A binder for this site has to grip a surface that is charged in some places and greasy in others. Arginine and lysine side chains project from a set of strands and neighbouring loops, close to exposed methionine, valine and phenylalanine. Covering a charge strips away its water, so the binder needs to offer a polar partner in return while still fitting against the nonpolar residues.

The target is a Nitrobacteraceae protein annotated as glutathione peroxidase, possibly just one domain of it: MSDELPDRLSTDPRSPYYDAKLLERDIGIRFKGVEKTNVEEYCVSEGWVRMSVGSAKDRHGNPVTMKFSGPVEPYFKS

The starting design is an antibody Fv: VH: EVQLQESGTELVKPGASVKISCKASGYNITDDPMHWVKQRPEQGLEWIGYIHLKKREIKYNEKFKVKATLTADQSSSTAYMQLNSLTSEDSAVYFCKREDLLGPEYDYWGQGTTLTVSS VL: DIELTQSPSSLSASLGGKVTITCKASQDIKIFLGWYQHKPGKGPRLLIHYSSYSVPGIPSRFRGSGSGRDYSFSISNLEGGDIATYYCLQTLYGDTFGGGTKLEIK

Here is the predicted structure of the unmutated complex.
Amino acid sequence: MSDELPDRLSTDPRSPYYDAKLLERDIGIRFKGVEKTNVEEYCVSEGWVRMSVGSAKDRHGNPVTMKFSGPVEPYFKS
Amino acid sequence: EVQLQESGTELVKPGASVKISCKASGYNITDDPMHWVKQRPEQGLEWIGYIHLKKREIKYNEKFKVKATLTADQSSSTAYMQLNSLTSEDSAVYFCKREDLLGPEYDYWGQGTTLTVSS
Amino acid sequence: DIELTQSPSSLSASLGGKVTITCKASQDIKIFLGWYQHKPGKGPRLLIHYSSYSVPGIPSRFRGSGSGRDYSFSISNLEGGDIATYYCLQTLYGDTFGGGTKLEIK
């Protein structure tokens, strides 16, 4: 049956936009036309991705991330 | 509509204690650390410490470890800083601040509380 | 304890010019450094996050760079509204503000 990716999806289990079943699928993200592999969250309607920046973690153990504005195209890879 | 509202200006005598409040609205204060910052014109900004209610964690700048006590009350959505044994060196503007490590969209400051310690 | 040495402590520059402010950390702080603008009567405002990442809504003429122990912040095309004191802040463990840089525009 056809599955649609939501407008917004997060890998953070504490987020209201977390969906464990969707995240088991192989999901790709194109941002500004370029595939990105370090995306932690996206929103198509608002036009942004949140990506990890570097490998360091903050004092609370969270990945260091930043929000970047631009066109977002999520897709199932296969 | 995140807002941090601090208590008003305080005039106190040396040797006394004062408790400054910071009421948070628009989010749950247990979600993120609340920081406190001291501002004096010639010394600039100094970090005092933070309280993280969810983790039951309080961290202090060593310089302020004896001077300041941080607490918070989830039911009133209010963070507090008590300053003890006040001297003229404690006269300053004190800010509460939401931690912004998760992103710049968390950059919220209180309006500042002016404390004047005079005899 | 992590020390931040912010330089210079004060600057005077012309409208339309460019200024550069530096912060040197006593140890590697792994891009855990922000740049804040502080105007009297207001709370500070975050301009640059994690060394080089622009905050949404902040003009691109505000720029940051650096890693490890050495960090830079610049403002190009200076405007009168840029008169303020600027601070770096490390957030790796504990927090430390730099000493601040007072900017005047002639």

HC and LC mark the binder's heavy and light chains, each numbered sequentially, and residues without a chain label belong to the target. All structures and binding effects here are computed, not measured.

At the start, the target's loop residue R59 forms salt bridges with HC E99 and LC D95 and hydrogen bonds with the backbone of LC T91 and LC G94. On the strands, R50 pairs with HC E105, while LC Y50 and LC Y53 lie against M66.

## Variant 1: HC G103D

For HC G103D, the predicted call is worse. The glycine, in CDR-H3, only grazes R50. An aspartate might be expected to pair with that arginine, but the variant finds no reliable binding pose. One possibility is that the loop in this design depends on glycine's flexibility.

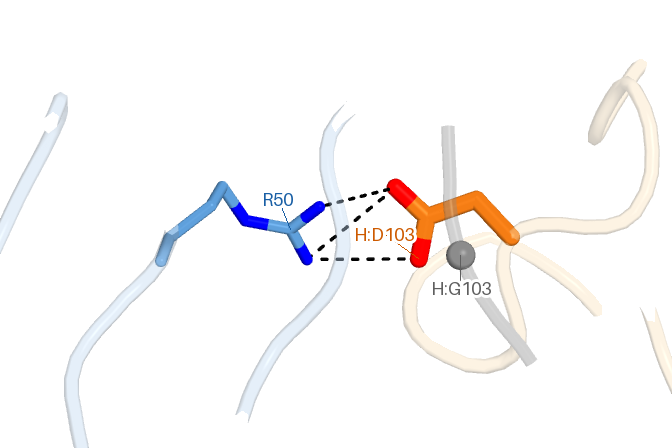
HC G103D beside R50, with the old side chain in gray, the new one in orange and target residues in blue. Each close-up shows one of several predicted models, with close polar atoms joined by dashes; some don't hold up in repeat predictions, and the text doesn't count them.

## Variant 2: LC Y93T

The LC Y93T variant is computed to be inconsequential. Neither tyrosine nor threonine makes lasting contact with the target from this CDR-L3 position, so the ring seems to contribute little. The tyrosine stays.

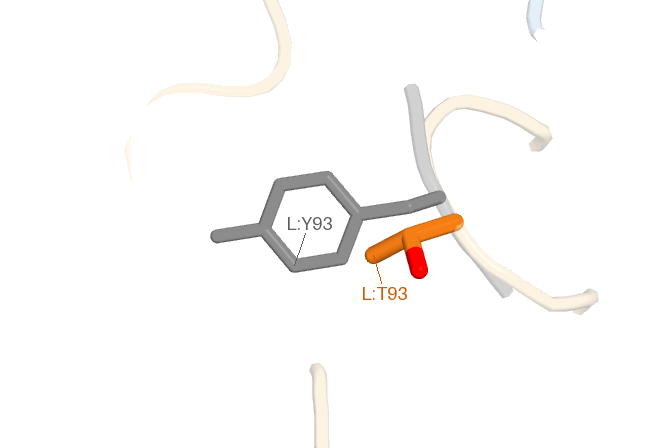
LC Y93T, with no target residue near enough to be drawn.

## Variant 3: HC L101I

With HC L101I, predicted binding is greatly diminished. The CDR-H3 leucine rests against R59, and with isoleucine the complex has no dependable pose. The two are equal in size, but isoleucine branches closer to the backbone, which may disturb the loop or its fit.

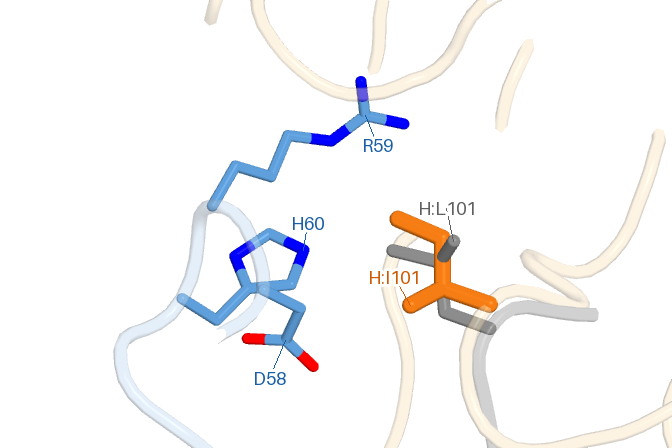
HC L101I with D58, R59 and H60.

## Variant 4: HC Y50V

HC Y50V probably impairs binding severely. This CDR-H2 tyrosine lies against R59 and H60, and an aromatic ring makes a good surface for their flat side-chain groups. Valine is much shorter and has no such face, which may be why no convincing pose emerges.

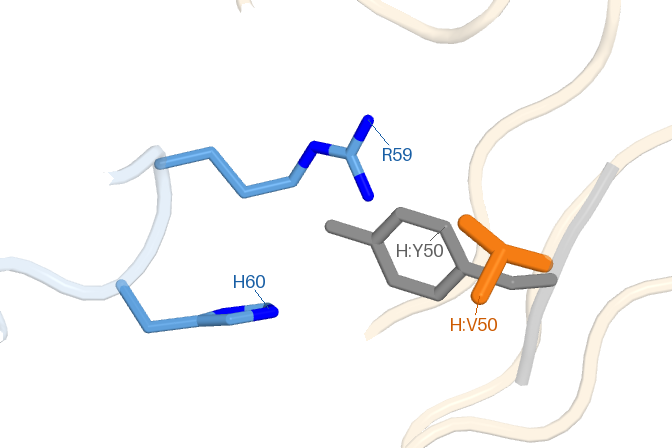
HC Y50V laid onto the earlier design's pose, with R59 and H60.

## Variant 5: HC Y50I

The predicted call on HC Y50I is far worse. A slightly longer aliphatic side chain again leaves the pose uncertain. Together, the two replacements suggest that hydrophobicity alone cannot substitute for tyrosine's reach and shape beside R59 and H60. The starting design remains the best so far.

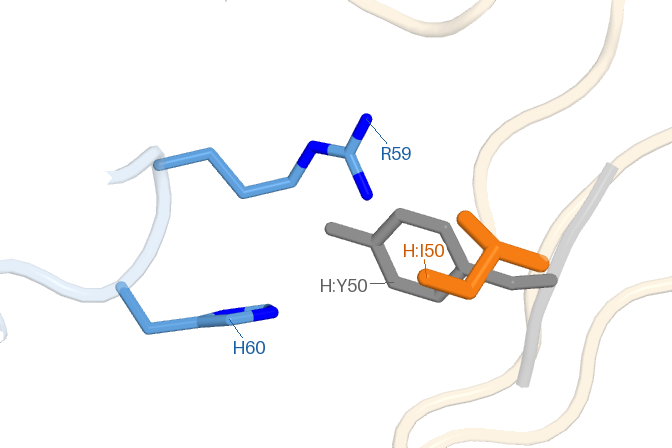
HC Y50I placed on the earlier design's pose, next to R59 and H60.

## Variant 6: LC G94S

The computed verdict on LC G94S is beneficial. Glycine's backbone hydrogen bond to R59 goes, and serine only brushes the arginine, but the backbone of neighbouring LC Y93 now makes such a bond. Serine is less flexible than glycine, so it may settle CDR-L3 into a more favorable shape. This becomes the best design so far.

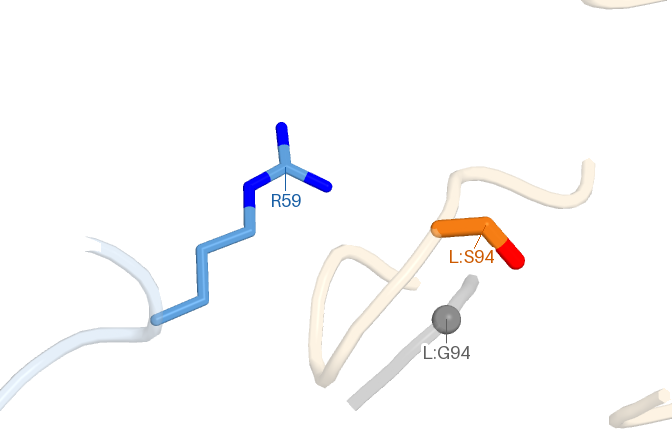
LC G94S beside R59.

## Variant 7: LC Y53H, T91F and L92A

In the mutant combining LC Y53H, T91F and L92A, modelled binding is diminished. In CDR-L2, histidine keeps tyrosine's contact with M66 but loses F68. In CDR-L3, LC F91 makes a backbone hydrogen bond to R59, which the threonine now only grazes, and position 92 hardly reaches R59 either way. HC L102 also leaves S15. Lost packing may outweigh the new bond, but no single replacement can be blamed, and none is kept.

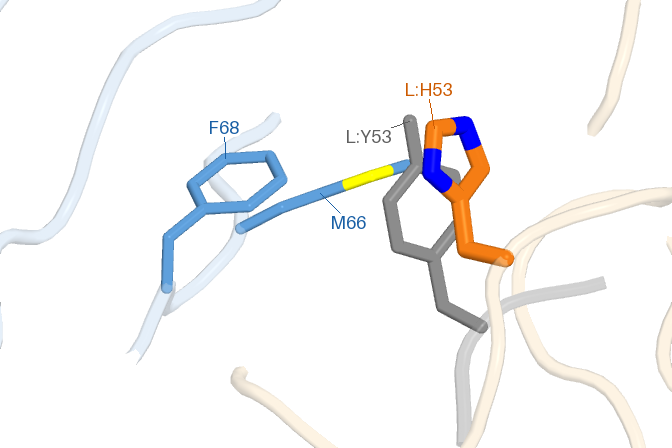
LC Y53H with M66 and F68.

## Variant 8: LC Y50L

LC Y50L is expected to impair binding. The CDR-L2 tyrosine spans V64 and M66, whereas leucine reaches only M66. Farther off, HC L101 moves from H60 to R59, and HC L102 loses R14 and S15. The broad ring appears to cover this nonpolar patch better, and may help seat the rest of the interface.

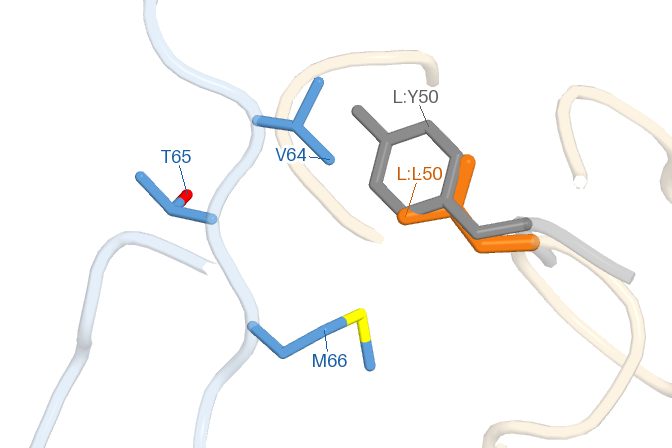
LC Y50L with V64, T65 and M66.

## Variant 9: HC P33D

For HC P33D, the prediction is far worse. The CDR-H1 proline makes only glancing contact with H60, yet aspartate leaves no reliable pose. That small contact does not explain so large an effect, though proline's compact, rigid ring may matter to the local structure.

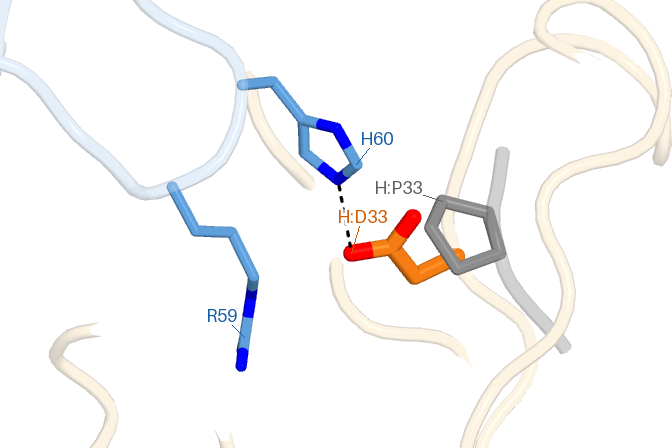
HC P33D near R59 and H60.

## Variant 10: LC Y93T

Tried with LC S94 in place, LC Y93T earns a computed verdict of inconsequential. Tyrosine's backbone hydrogen bond to R59 fades to a light touch with threonine, apparently at little cost. The best design so far still carries only LC G94S.

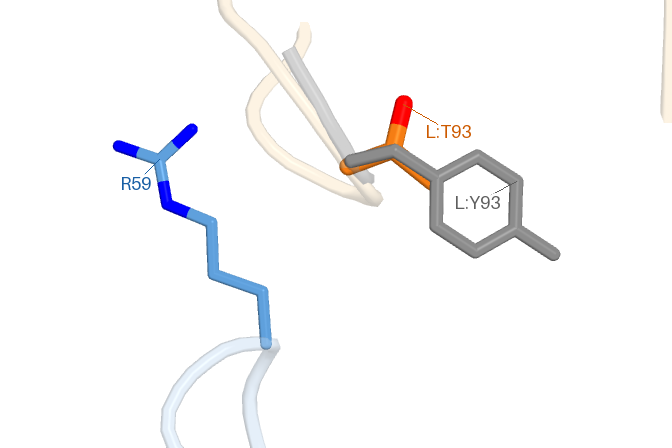
LC Y93T beside R59.

## Variant 11: HC G103D, LC Y53H and LC Y93T

With HC G103D, LC Y53H and LC Y93T together, predicted binding is enhanced. HC D103 forms salt bridges with R50 and K67, although it also approaches the like charge of E41, and the backbone of HC L102 loses its hydrogen bond to R50. LC H53 retains contact with M66 and F68 and adds a hydrogen bond to the K67 backbone. LC T93 keeps the backbone bond to R59.

The new polar contacts plausibly explain the gain, but the credit belongs to the group. HC G103D fares worse alone in the starting design, and LC Y53H appears in the weaker variant 7, so context seems to matter. All three are carried forward.

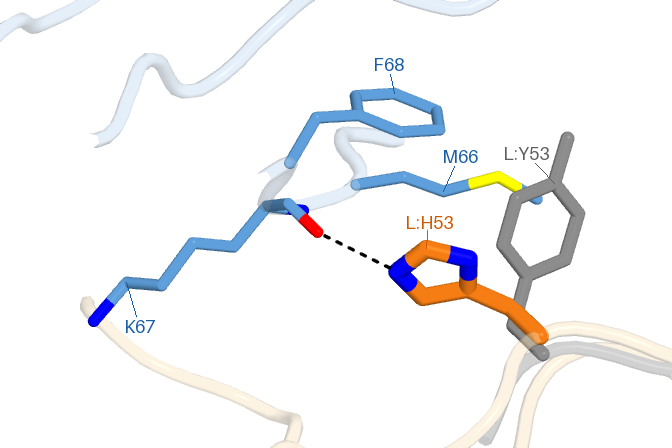
LC Y53H with M66, K67 and F68.

## Variant 12: LC Y50L

On this new background, LC Y50L probably impairs binding severely. Tyrosine still covers V64 and M66, and leucine now gives no trustworthy pose at all. A loss in two backgrounds strengthens the case for a ring here.

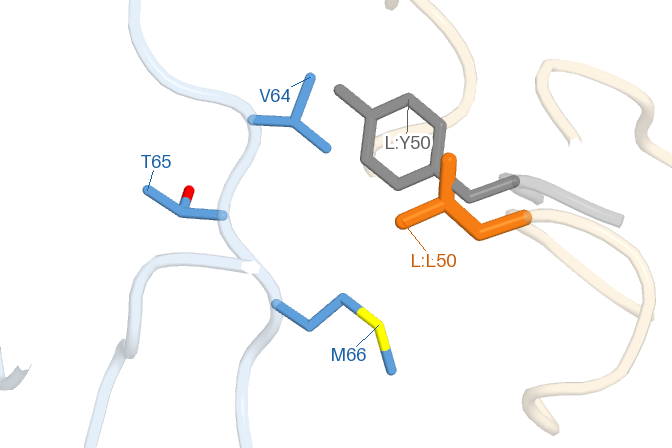
LC Y50L alongside V64, T65 and M66.

## Variant 13: HC P33F

The modelled call on HC P33F is worse. Phenylalanine presses on H60, which proline only skims, but the pose shifts. HC E99 and HC L101 stop packing against H60, and HC K55 loses its hydrogen bond to the H60 backbone. HC L101 picks up D58 and R59, and the LC T91 backbone bonds to R59, evidently without making up the loss. With both aspartate and phenylalanine disfavored, proline's shape seems to suit this spot.

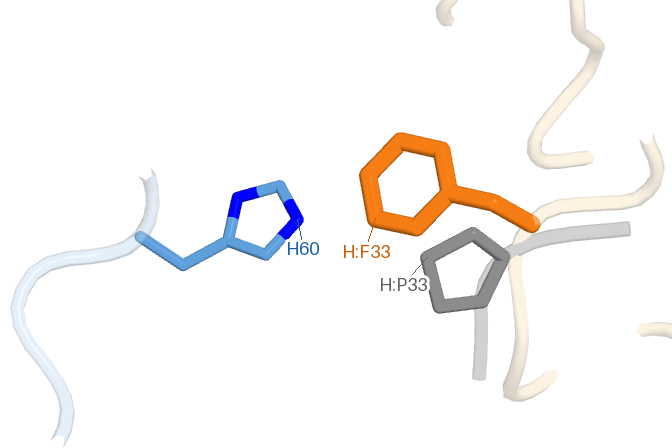
HC P33F beside H60.

## Variant 14: HC P33Q, HC E105D and LC L92E

The variant with HC P33Q, HC E105D and LC L92E is predicted to be strongly detrimental, and no credible pose remains. Beforehand, HC E105 pairs with R50 and hydrogen bonds to the K67 backbone, while HC P33 and LC L92 lightly touch H60 and R59, respectively. The shorter aspartate might fall short of glutamate's partners, but losing the proline or adding charge to CDR-L3 could equally be responsible.

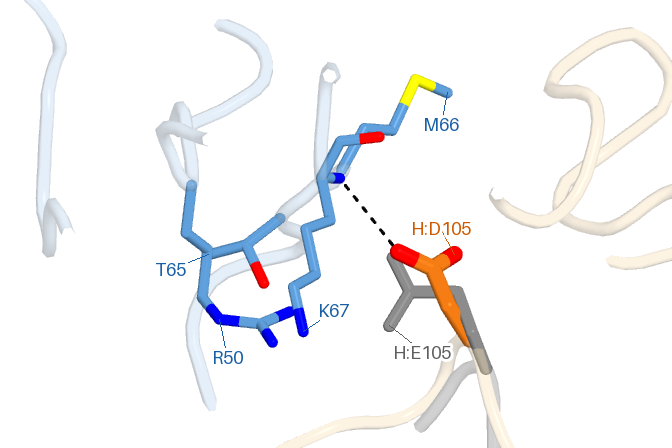
HC E105D with R50, T65, M66 and K67.

## Variant 15: LC T91F

With LC T91F alone, predicted binding is enhanced. Threonine and phenylalanine both only graze R59, so the contacts do not explain the gain. The ring might support the binder's own loops, but that is conjecture. The replacement is kept, despite its place in the weaker combination of variant 7.

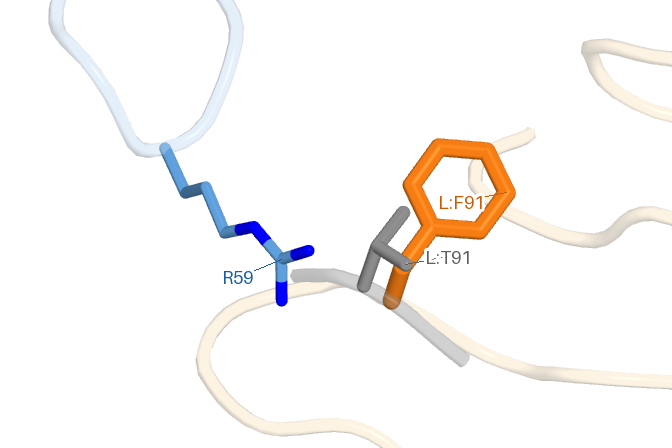
LC T91F beside R59.

## What this target wants

The best design overall is variant 15, which carries HC G103D and LC Y53H, T91F, Y93T and G94S. It is predicted to bind far better than the start, with a confidently modelled interface.

Its sequence is: VH: EVQLQESGTELVKPGASVKISCKASGYNITDDPMHWVKQRPEQGLEWIGYIHLKKREIKYNEKFKVKATLTADQSSSTAYMQLNSLTSEDSAVYFCKREDLLDPEYDYWGQGTTLTVSS VL: DIELTQSPSSLSASLGGKVTITCKASQDIKIFLGWYQHKPGKGPRLLIHYSSHSVPGIPSRFRGSGSGRDYSFSISNLEGGDIATYYCLQFLTSDTFGGGTKLEIK

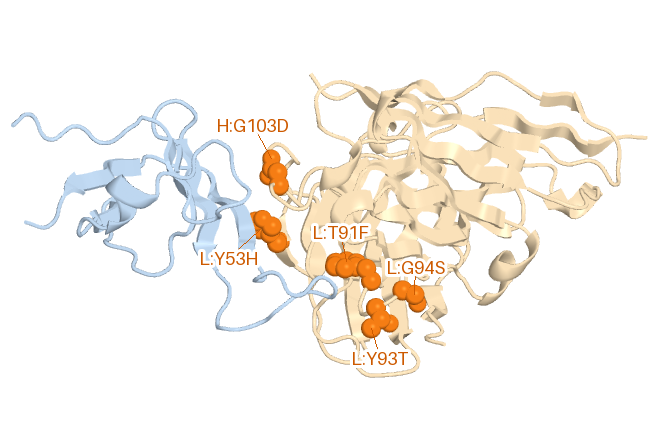
The final complex, with the target in pale blue, the binder in pale orange and side chains that differ from the start as orange spheres.

The predictions favor acidic partners for the target's positive charges: HC E99 and LC D95 for R59, and HC D103 and HC E105 around R50 and K67. The nonpolar patch suits rings, with LC F32 on V64, LC Y50 across V64 and M66, and LC H53 on M66 and F68. H60 is held by HC K55, E99 and L101, while serine at LC 94 and phenylalanine at LC 91 help despite little direct contact.

The predictions disfavor replacing either tyrosine at position 50 with the aliphatic residues tried, swapping HC L101 for isoleucine, or putting charge or bulk in place of HC P33. They also caution against adding an acid simply because an arginine is near, since HC D103 appears in an improved design only alongside other replacements.